Designing a minibinder against 6-carboxy-5,6,7,8-tetrahydropterin synthase

A methionine, the very first residue of the target chain, marked one end of the binding site and led into a β-strand with backbone groups available for pairing. The target was 6-carboxy-5,6,7,8-tetrahydropterin synthase from Actinomycetota, possibly a single domain of it, and the binder had 63 residues. Every structure, and every gain, loss or lack of change described here, was computed rather than measured.

Target sequence: MKLTITASIHARWGHRVDNLIHTHAWTVEATLEGPLDSKKVYPADDLEKILTDAVEPWSGHYLTKKDVGIWKGYKPLIWTKEPTVEEITRNLWNHLSKKVPTLIGVSLIESSEFDRCRKVSLTKK

Starting binder: SSPLEEVMEYLADEFKSKVGDLEIIYKERIGDALYVALLLGGETLFIIRIKDGEAIIRIIRLN

Folding the sequences together gives this model.
Amino acid sequence: MKLTITASIHARWGHRVDNLIHTHAWTVEATLEGPLDSKKVYPADDLEKILTDAVEPWSGHYLTKKDVGIWKGYKPLIWTKEPTVEEITRNLWNHLSKKVPTLIGVSLIESSEFDRCRKVSLTKK
Amino acid sequence: SSPLEEVMEYLADEFKSKVGDLEIIYKERIGDALYVALLLGGETLFIIRIKDGEAIIRIIRLN
């Protein structure tokens, strides 16, 4: 039997895109896949902690290519690329795939004002 | 063992618990898929679909 296991966390950070800073509530979702008989669909129990630890450095910051100072108490965190939702998702994939060999997918859900949501997913298959 | 029993044994072992600690709070067959909700210790919910030799599991932490 093949197992597909998904967990998610919620976190808040900002990003600066098109010269505008926004903060969002984000949902970070990761999916693992592996055979049941291995008993090593790694690391299902720790997956939430791994996700939390991955985004914790962004807490209290806005991701940005340019330091434009403290914005509403948020500090800049400098990136080399424009921190679009797509680029943040790619960054998460690159980080998480090194820690989680069974990782097959990462999704980032951006909650914005007035009930609008954007979801970006990277999948291995 | 049934596919559901195999999944429950995996989850119990992975979450350092016993199969008997997993409570089935929902179970329904819809077409060729089995849908199950398992509760562990009042704190962790597993939403499961078993179909065609595949188990899809979503882990939800309850507060």
């Amino acid at each position: 039997m093949k197992l597909t296991i998904t967990a998610s966390i919620h976190a808040r950070w900002g990003h600066r895109v098109d010269n505008l800073i926004h903060t969002h509530a984000w949902t970070v979702e990761a999916t693992l896949e592996g055979p049941l008989d291995s008993k090593k669909v790694y690391p299902a129990d720790d997956l939430e902690k791994i996700l939390t630890d991955a985004v914790e450095p962004w807490s209290g910051h806005y991701l940005t290519k340019k330091d434009v100072g403290i914005w509403k108490g948020y500090k800049p965190l400098i990136w080399t690329k424009e921190p679009t939702v797509e680029e943040i998702t790619r960054n998460l994939w690159n980080h998480l795939s090194k820690k989680v060999p069974t990782l097959i997918g990462v999704s980032l859900i951006e909650s914005s004002e007035f009930d609008r949501c954007r979801k970006v997913s990277l999948t291995k298959k | 063992s049934s596919p559901l029993e195999e999944v429950m044994e995996y989850l119990a072992d992975e979450f350092k618990s016993k199969v008997g600690d997993l409570e089935i709070i929902y179970k329904e067959r819809i077409g060729d898929a089995l849908y199950v909700a398992l509760l562990l210790g009042g704190e962790t919910l597993f939403i499961i679909r078993i179909k065609d030799g595949e188990a899809i599991i979503r882990i939800i932490r309850l507060n």

In the starting model, the binder's fourth strand ran alongside target residues K2 to T6, while its first helix lay against the target's M1, L3, I5, L36, A44 and D45. Each trial altered the current lead, initially this starting design, and was compared with it.

1. Y10R and E14K, both in the binder's first helix, made a far poorer predicted binder. Y10 had rested against the target's L3, I5 and L36, and E14 had hydrogen-bonded to the backbone of A44 and D45. The variant could not be placed reliably. A charge on that hydrophobic patch may have been costly, as may the loss of the glutamate's hydrogen bonds.

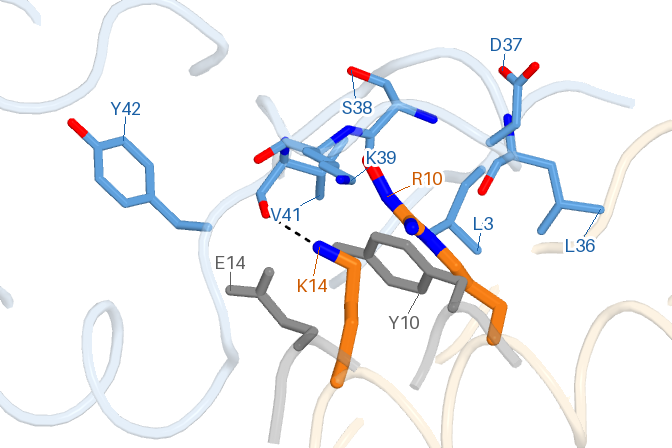
Y10R and E14K near target L3, L36 and Y42, with old side chains in gray, new ones in orange and target residues in blue. In every panel, a dashed line is a polar contact in that particular model; some don't hold up in repeat predictions, and the text doesn't count them.

2. With E6D and Y10L, the modelled interface deteriorated sharply. Both helix positions had touched the target's L36, and both replacements were smaller. Reduced coverage of that leucine was one possible cause, but there was no dependable model of the complex in which to check it.

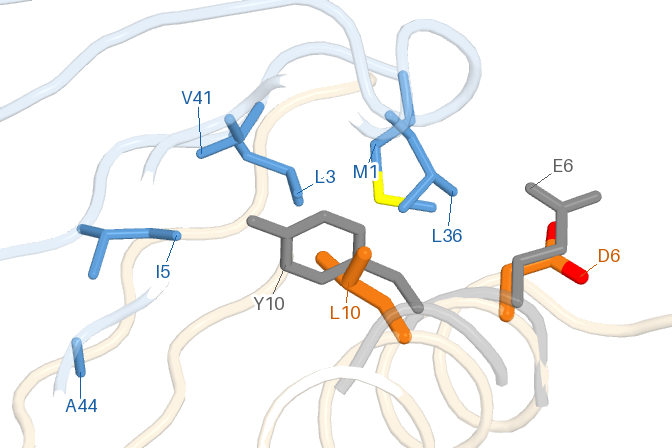
Y10L and E6D beside target L3, I5 and L36.

3. The predicted effect of V7M and R58S was strongly negative. V7, in the helix, had touched the target's M1, while R58, on the pairing strand, had lain against T6 and formed a salt bridge with E29. Serine has neither the length nor the charge for that bridge, although the methionine may also have contributed to the uncertain placement.

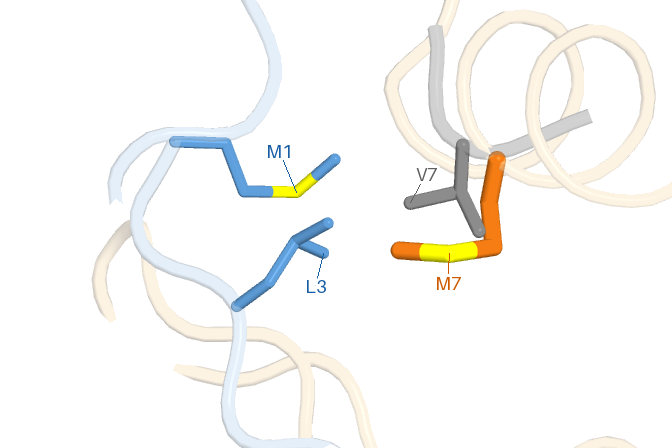
V7M with target M1 and L3.

4. G53L, I57M and I59T were predicted to weaken binding greatly. All three positions had made backbone hydrogen bonds to the target's first strand, and the isoleucines had also packed against its I5. No clear binding mode emerged. Isoleucine both favors strands and offers a compact hydrophobic surface, so replacing the pair may have loosened this seam.

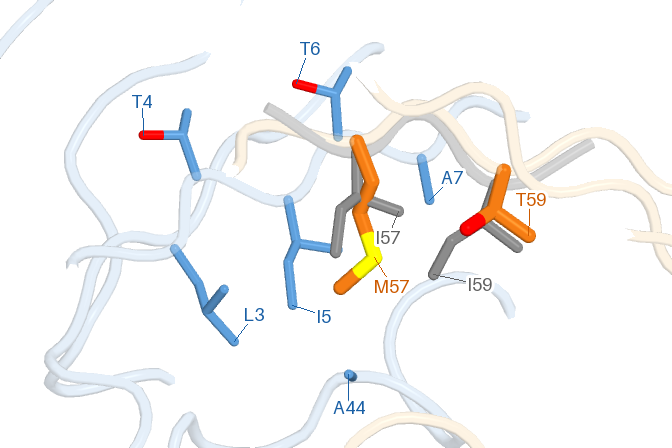
I57M and I59T near target T4, I5 and T6, with the variant laid onto the earlier design's pose.

5. Combining Y10M, E54W and A55N gave a much poorer predicted binder, whose position on the target was unresolved. Besides Y10's hydrophobic contacts, the changes affected E54, which had touched the target's K2, and A55, whose backbone had paired with K2 and T4. Asparagine is a poor strand former and might have disturbed that pairing.

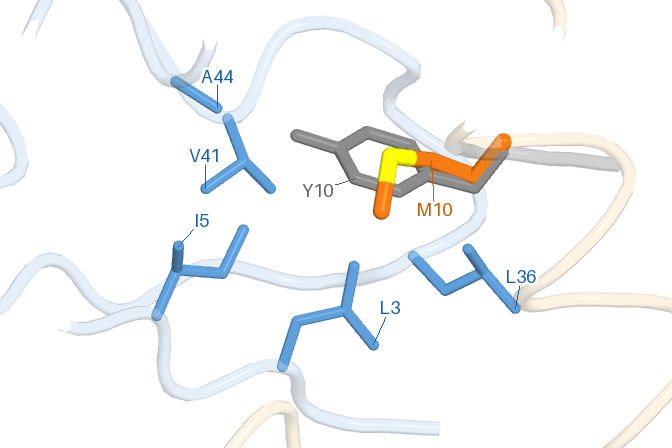
Y10M among target L3, I5 and L36, with the variant superimposed on the earlier design's pose.

6. E6Q, F15Y and A55Q caused a large deterioration in the modelled interface. E6 had met the target's L36, F15 had leaned on A44 and D45, and A55 had paired with the first strand. The first two changes were conservative, making the larger, polar residue at 55 a reasonable suspect, but no trustworthy geometry was available to confirm it.

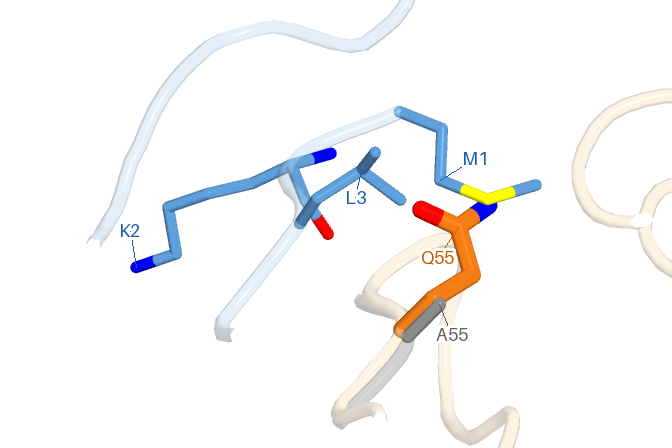
A55Q beside target M1, K2 and L3, with the variant laid onto the earlier design's pose.

7. For F15E and R58A, the predicted effect was again heavily negative, and the binder had no well-defined placement. An acid replaced the ring that had packed against the target's A44 and D45, possibly repelling the aspartate. Alanine at 58, like serine in trial 3, could not form the salt bridge to E29.

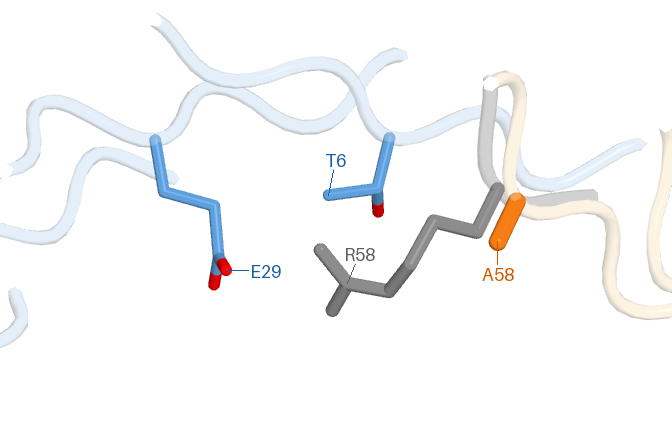
R58A opposite target T6 and E29, with the variant shown in the earlier design's pose.

8. P3V with Y10I was predicted to weaken binding severely. P3 had touched the target's M1 from the start of the helix, and Y10 had covered L3, I5 and L36. The replacements were hydrophobic but β-branched, a shape that helices accommodate less readily. That explanation remained tentative, since the complex could not be modelled convincingly.

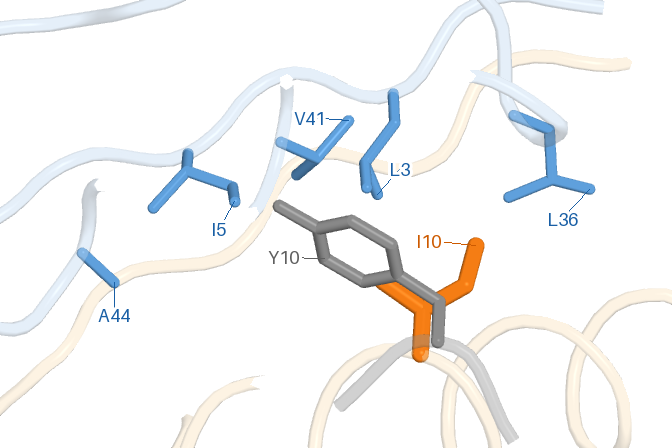
Y10I near target L3, I5 and L36.

9. The modelled interface deteriorated markedly under E14W and A55N, leaving no credible arrangement of the two chains. Tryptophan could not accept hydrogen bonds from the target's A44 and D45 backbone as glutamate had. The asparagine, shared with trial 5, again pointed to possible sensitivity where the binder paired with K2 and T4.

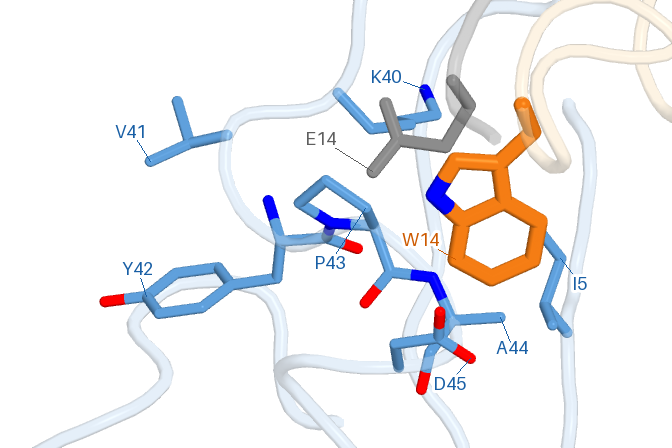
E14W alongside target Y42, A44 and D45.

10. K18S, G53N and I60F left predicted binding about the same. Binder positions 18, in a loop, and 60, on the strand, had no steady target contact before or after. N53, in the loop preceding that strand, kept the backbone bond to the target's K2 and added packing on M1, while E14 lost its packing on A44. These changes may have offset each other, and none was carried forward.

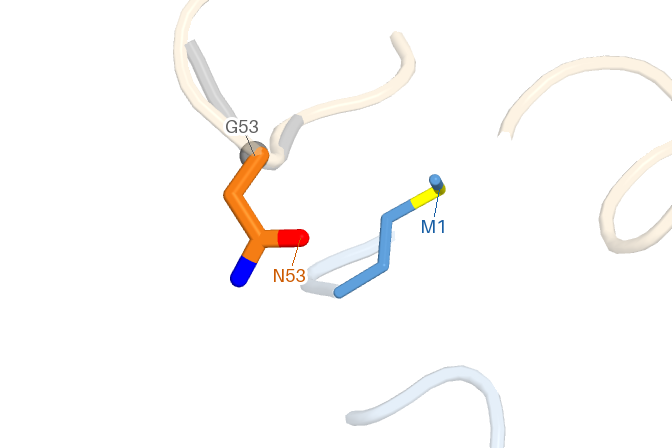
G53N next to target M1.

11. Y10W, E14Y and A55L produced a far poorer predicted binder. Each enlarged a side chain at the interface: over the target's L3, I5 and L36, beside A44, and along K2 to T4, respectively. Crowding was a plausible cause, although the docking was too uncertain to locate any clash.

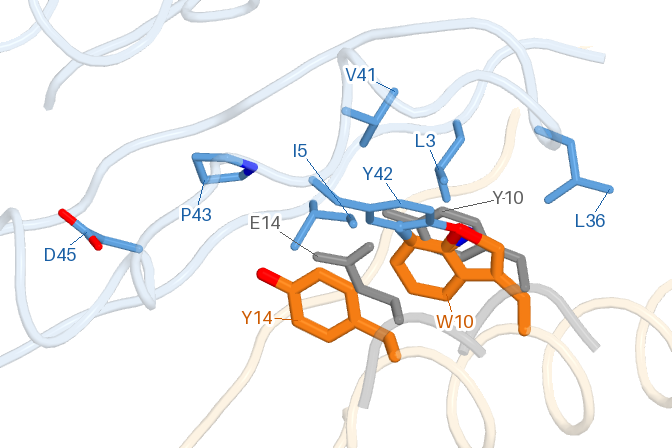
Y10W and E14Y with target L3, I5, L36, Y42 and D45.

12. E54T, A55T and I59Q had a large negative predicted effect and yielded no reliable complex. Positions 54 and 55 had met the target's K2, and I59 had packed on I5 while bonding to the T6 backbone. Threonine generally suits strands, so strand preference alone seemed insufficient; a polar glutamine against I5 may have mattered more.

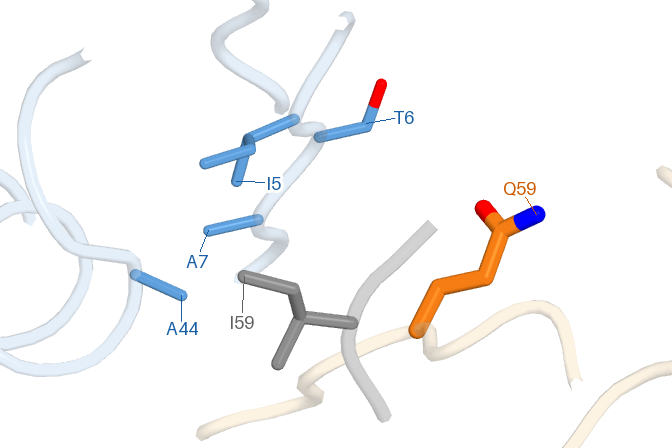
I59Q near target I5, T6 and A44.

13. With Y10L, G53F and I59L, the modelled interface deteriorated drastically, and the binder's position could not be established. The original residues had engaged the target's hydrophobic patch, K2 backbone and I5, respectively. All the replacements were nonpolar, suggesting that shape mattered as well as hydrophobicity. The design had yet to tolerate any variant that altered I59.

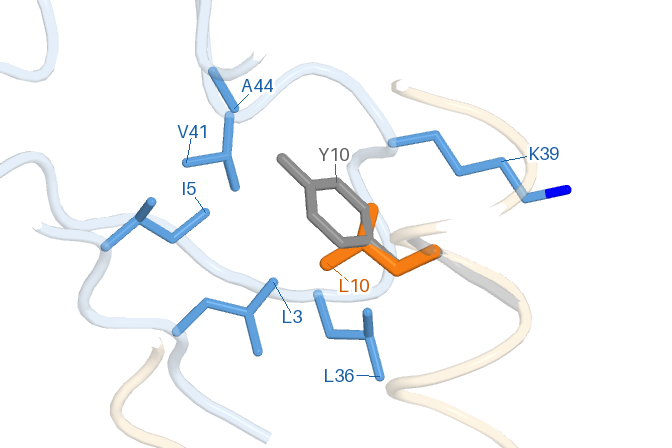
Y10L near target L3, I5 and L36, with the variant laid onto the earlier design's pose.

14. D13R and G53D were predicted to strengthen binding. In the helix, D13 had only grazed the target's K39, and R13 made no steady contact. D53 retained the backbone bond to K2, packed against M1 and hydrogen-bonded to its backbone. This firmer hold on the start of the target chain offered the most visible explanation, though the substitutions were not separated. Both were carried into the new current lead.

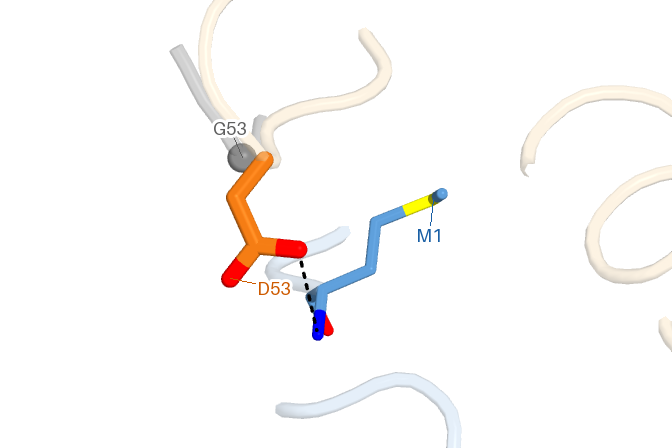
G53D beside target M1.

15. The predicted effect of D53F and E54D was negative. F53 kept the backbone pairing with the target's K2 but lost both the packing and the hydrogen bond at M1. The shorter D54 still touched K2, but exchanged the salt bridge that E54 made in the current lead for a hydrogen bond to the lysine's backbone. Either loss could have accounted for the decline.

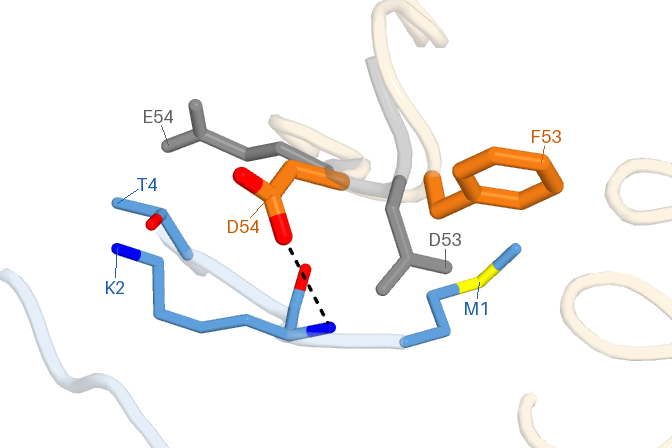
E54D and D53F with target M1, K2 and T4.

16. E14R, D53G and I56S had an essentially neutral predicted effect. R14 left the target's A44, hydrogen-bonded to the Y42 backbone, packed on Y42 and D45, and formed a salt bridge with D45. Meanwhile, the binder's R61 lost its bonds to D45, and G53 gave up the M1 contacts. Strand position 56 only brushed T4 with either side chain. Gains and losses appeared to balance, and the current lead was retained.

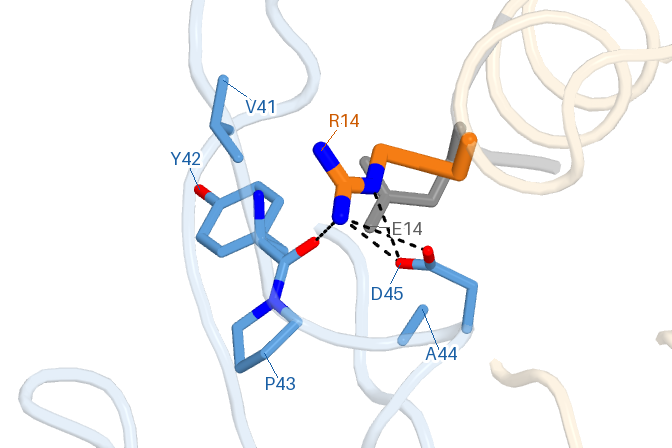
E14R near target Y42, A44 and D45.

17. E6R, E14A and D53N made a better predicted binder. R6 packed on the target's L36 as glutamate had, whereas A14 lost the A44 contacts and scarcely reached D45. N53 kept the M1 packing and K2 pairing without the hydrogen bond to M1, and the binder's V7 lost contact with M1. The contacts did not explain the gain, though removing acids may have suited a site bearing D37 and D45. This variant became the current lead.

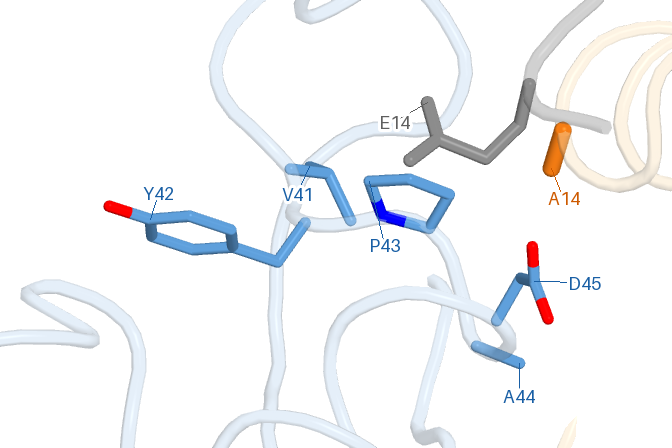
E14A alongside target Y42, A44 and D45.

18. P3E, Y10L and I60F were predicted to weaken binding. E3 still touched the target's M1, and F60 stayed clear of the interface. L10 kept L3 and L36 but exchanged I5 for Y42. The cost could have come from that exchange, from losing proline's rigidity at the start of the helix, or from an effect of F60 on the fold.

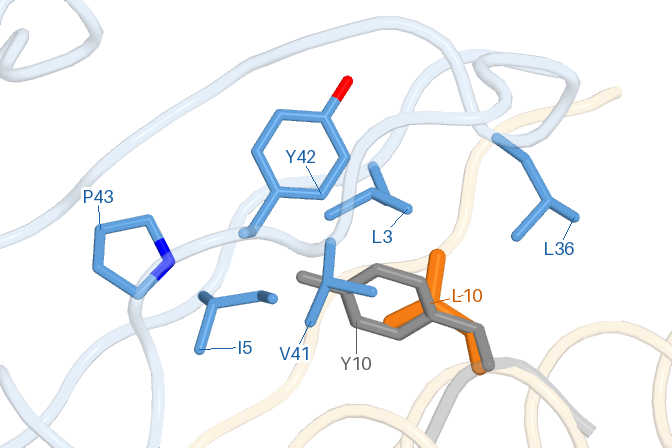
Y10L among target L3, I5, L36 and Y42.

19. The modelled interface improved with Y10L, K18S and I56S. L10 touched the target's L3, L36 and Y42 as in trial 18, so the earlier decline probably depended on the accompanying changes. S18 made no steady contact, and S56 only skimmed T4. Elsewhere, the binder's V7 gained packing on L36, I57 reached L3, and R13 hydrogen-bonded to the K40 backbone. The smaller leucine may have let the helix settle closer in this background, although its contribution was not isolated. All three substitutions were kept.

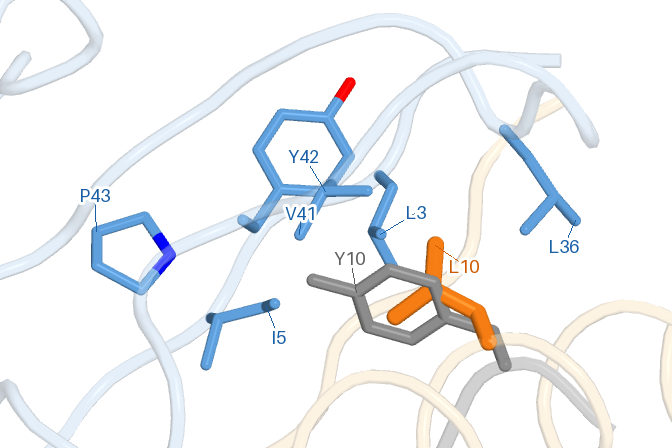
Y10L with target L3, L36, V41 and Y42.

The design from trial 19 was the best overall, with a confidently modelled interface and far better predicted binding than the start. It carried E6R, Y10L, D13R, E14A, K18S, G53N and I56S.

Final binder: SSPLERVMELLARAFKSSVGDLEIIYKERIGDALYVALLLGGETLFIIRIKDNEASIRIIRLN

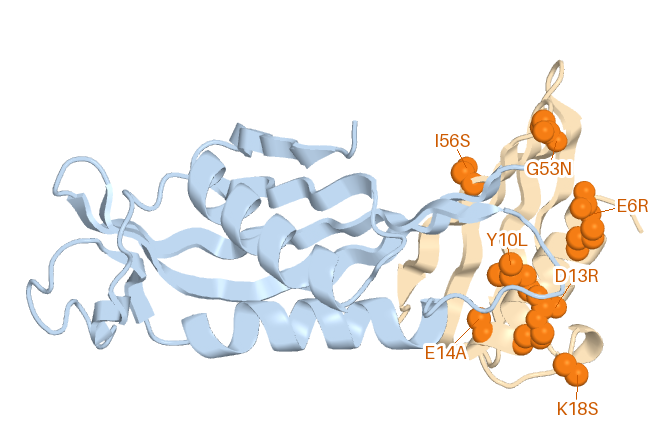
The whole final complex, with the target in pale blue, the binder in pale orange and side chains that differ from the start as orange spheres.

The predictions favored a binder strand paired with the target's K2, T4 and T6 backbone, with a small alanine at 55 and isoleucines at 57 and 59 against the hydrophobic surface around I5. Long charged side chains flanked this core: binder E54, R58 and R61 met target K2, E29 and E48. At 53, aspartate or asparagine reached the target's M1, which phenylalanine did not.

On the helix, the favored design placed P3 against M1, V7 against L36, a hydrophobic residue at 10 over L3 and L36, and F15 against A44 and D45. Arginines at 6 and 13 lay along the target's L36 to K40 loop, while position 14 did not need to be acidic. Leucine at 10 was favored only in the final combination. The changes to avoid were larger or polar residues at 55, replacement of F15 or the isoleucines at 57 and 59, and shortening of R58, although each of these was tested only alongside other substitutions.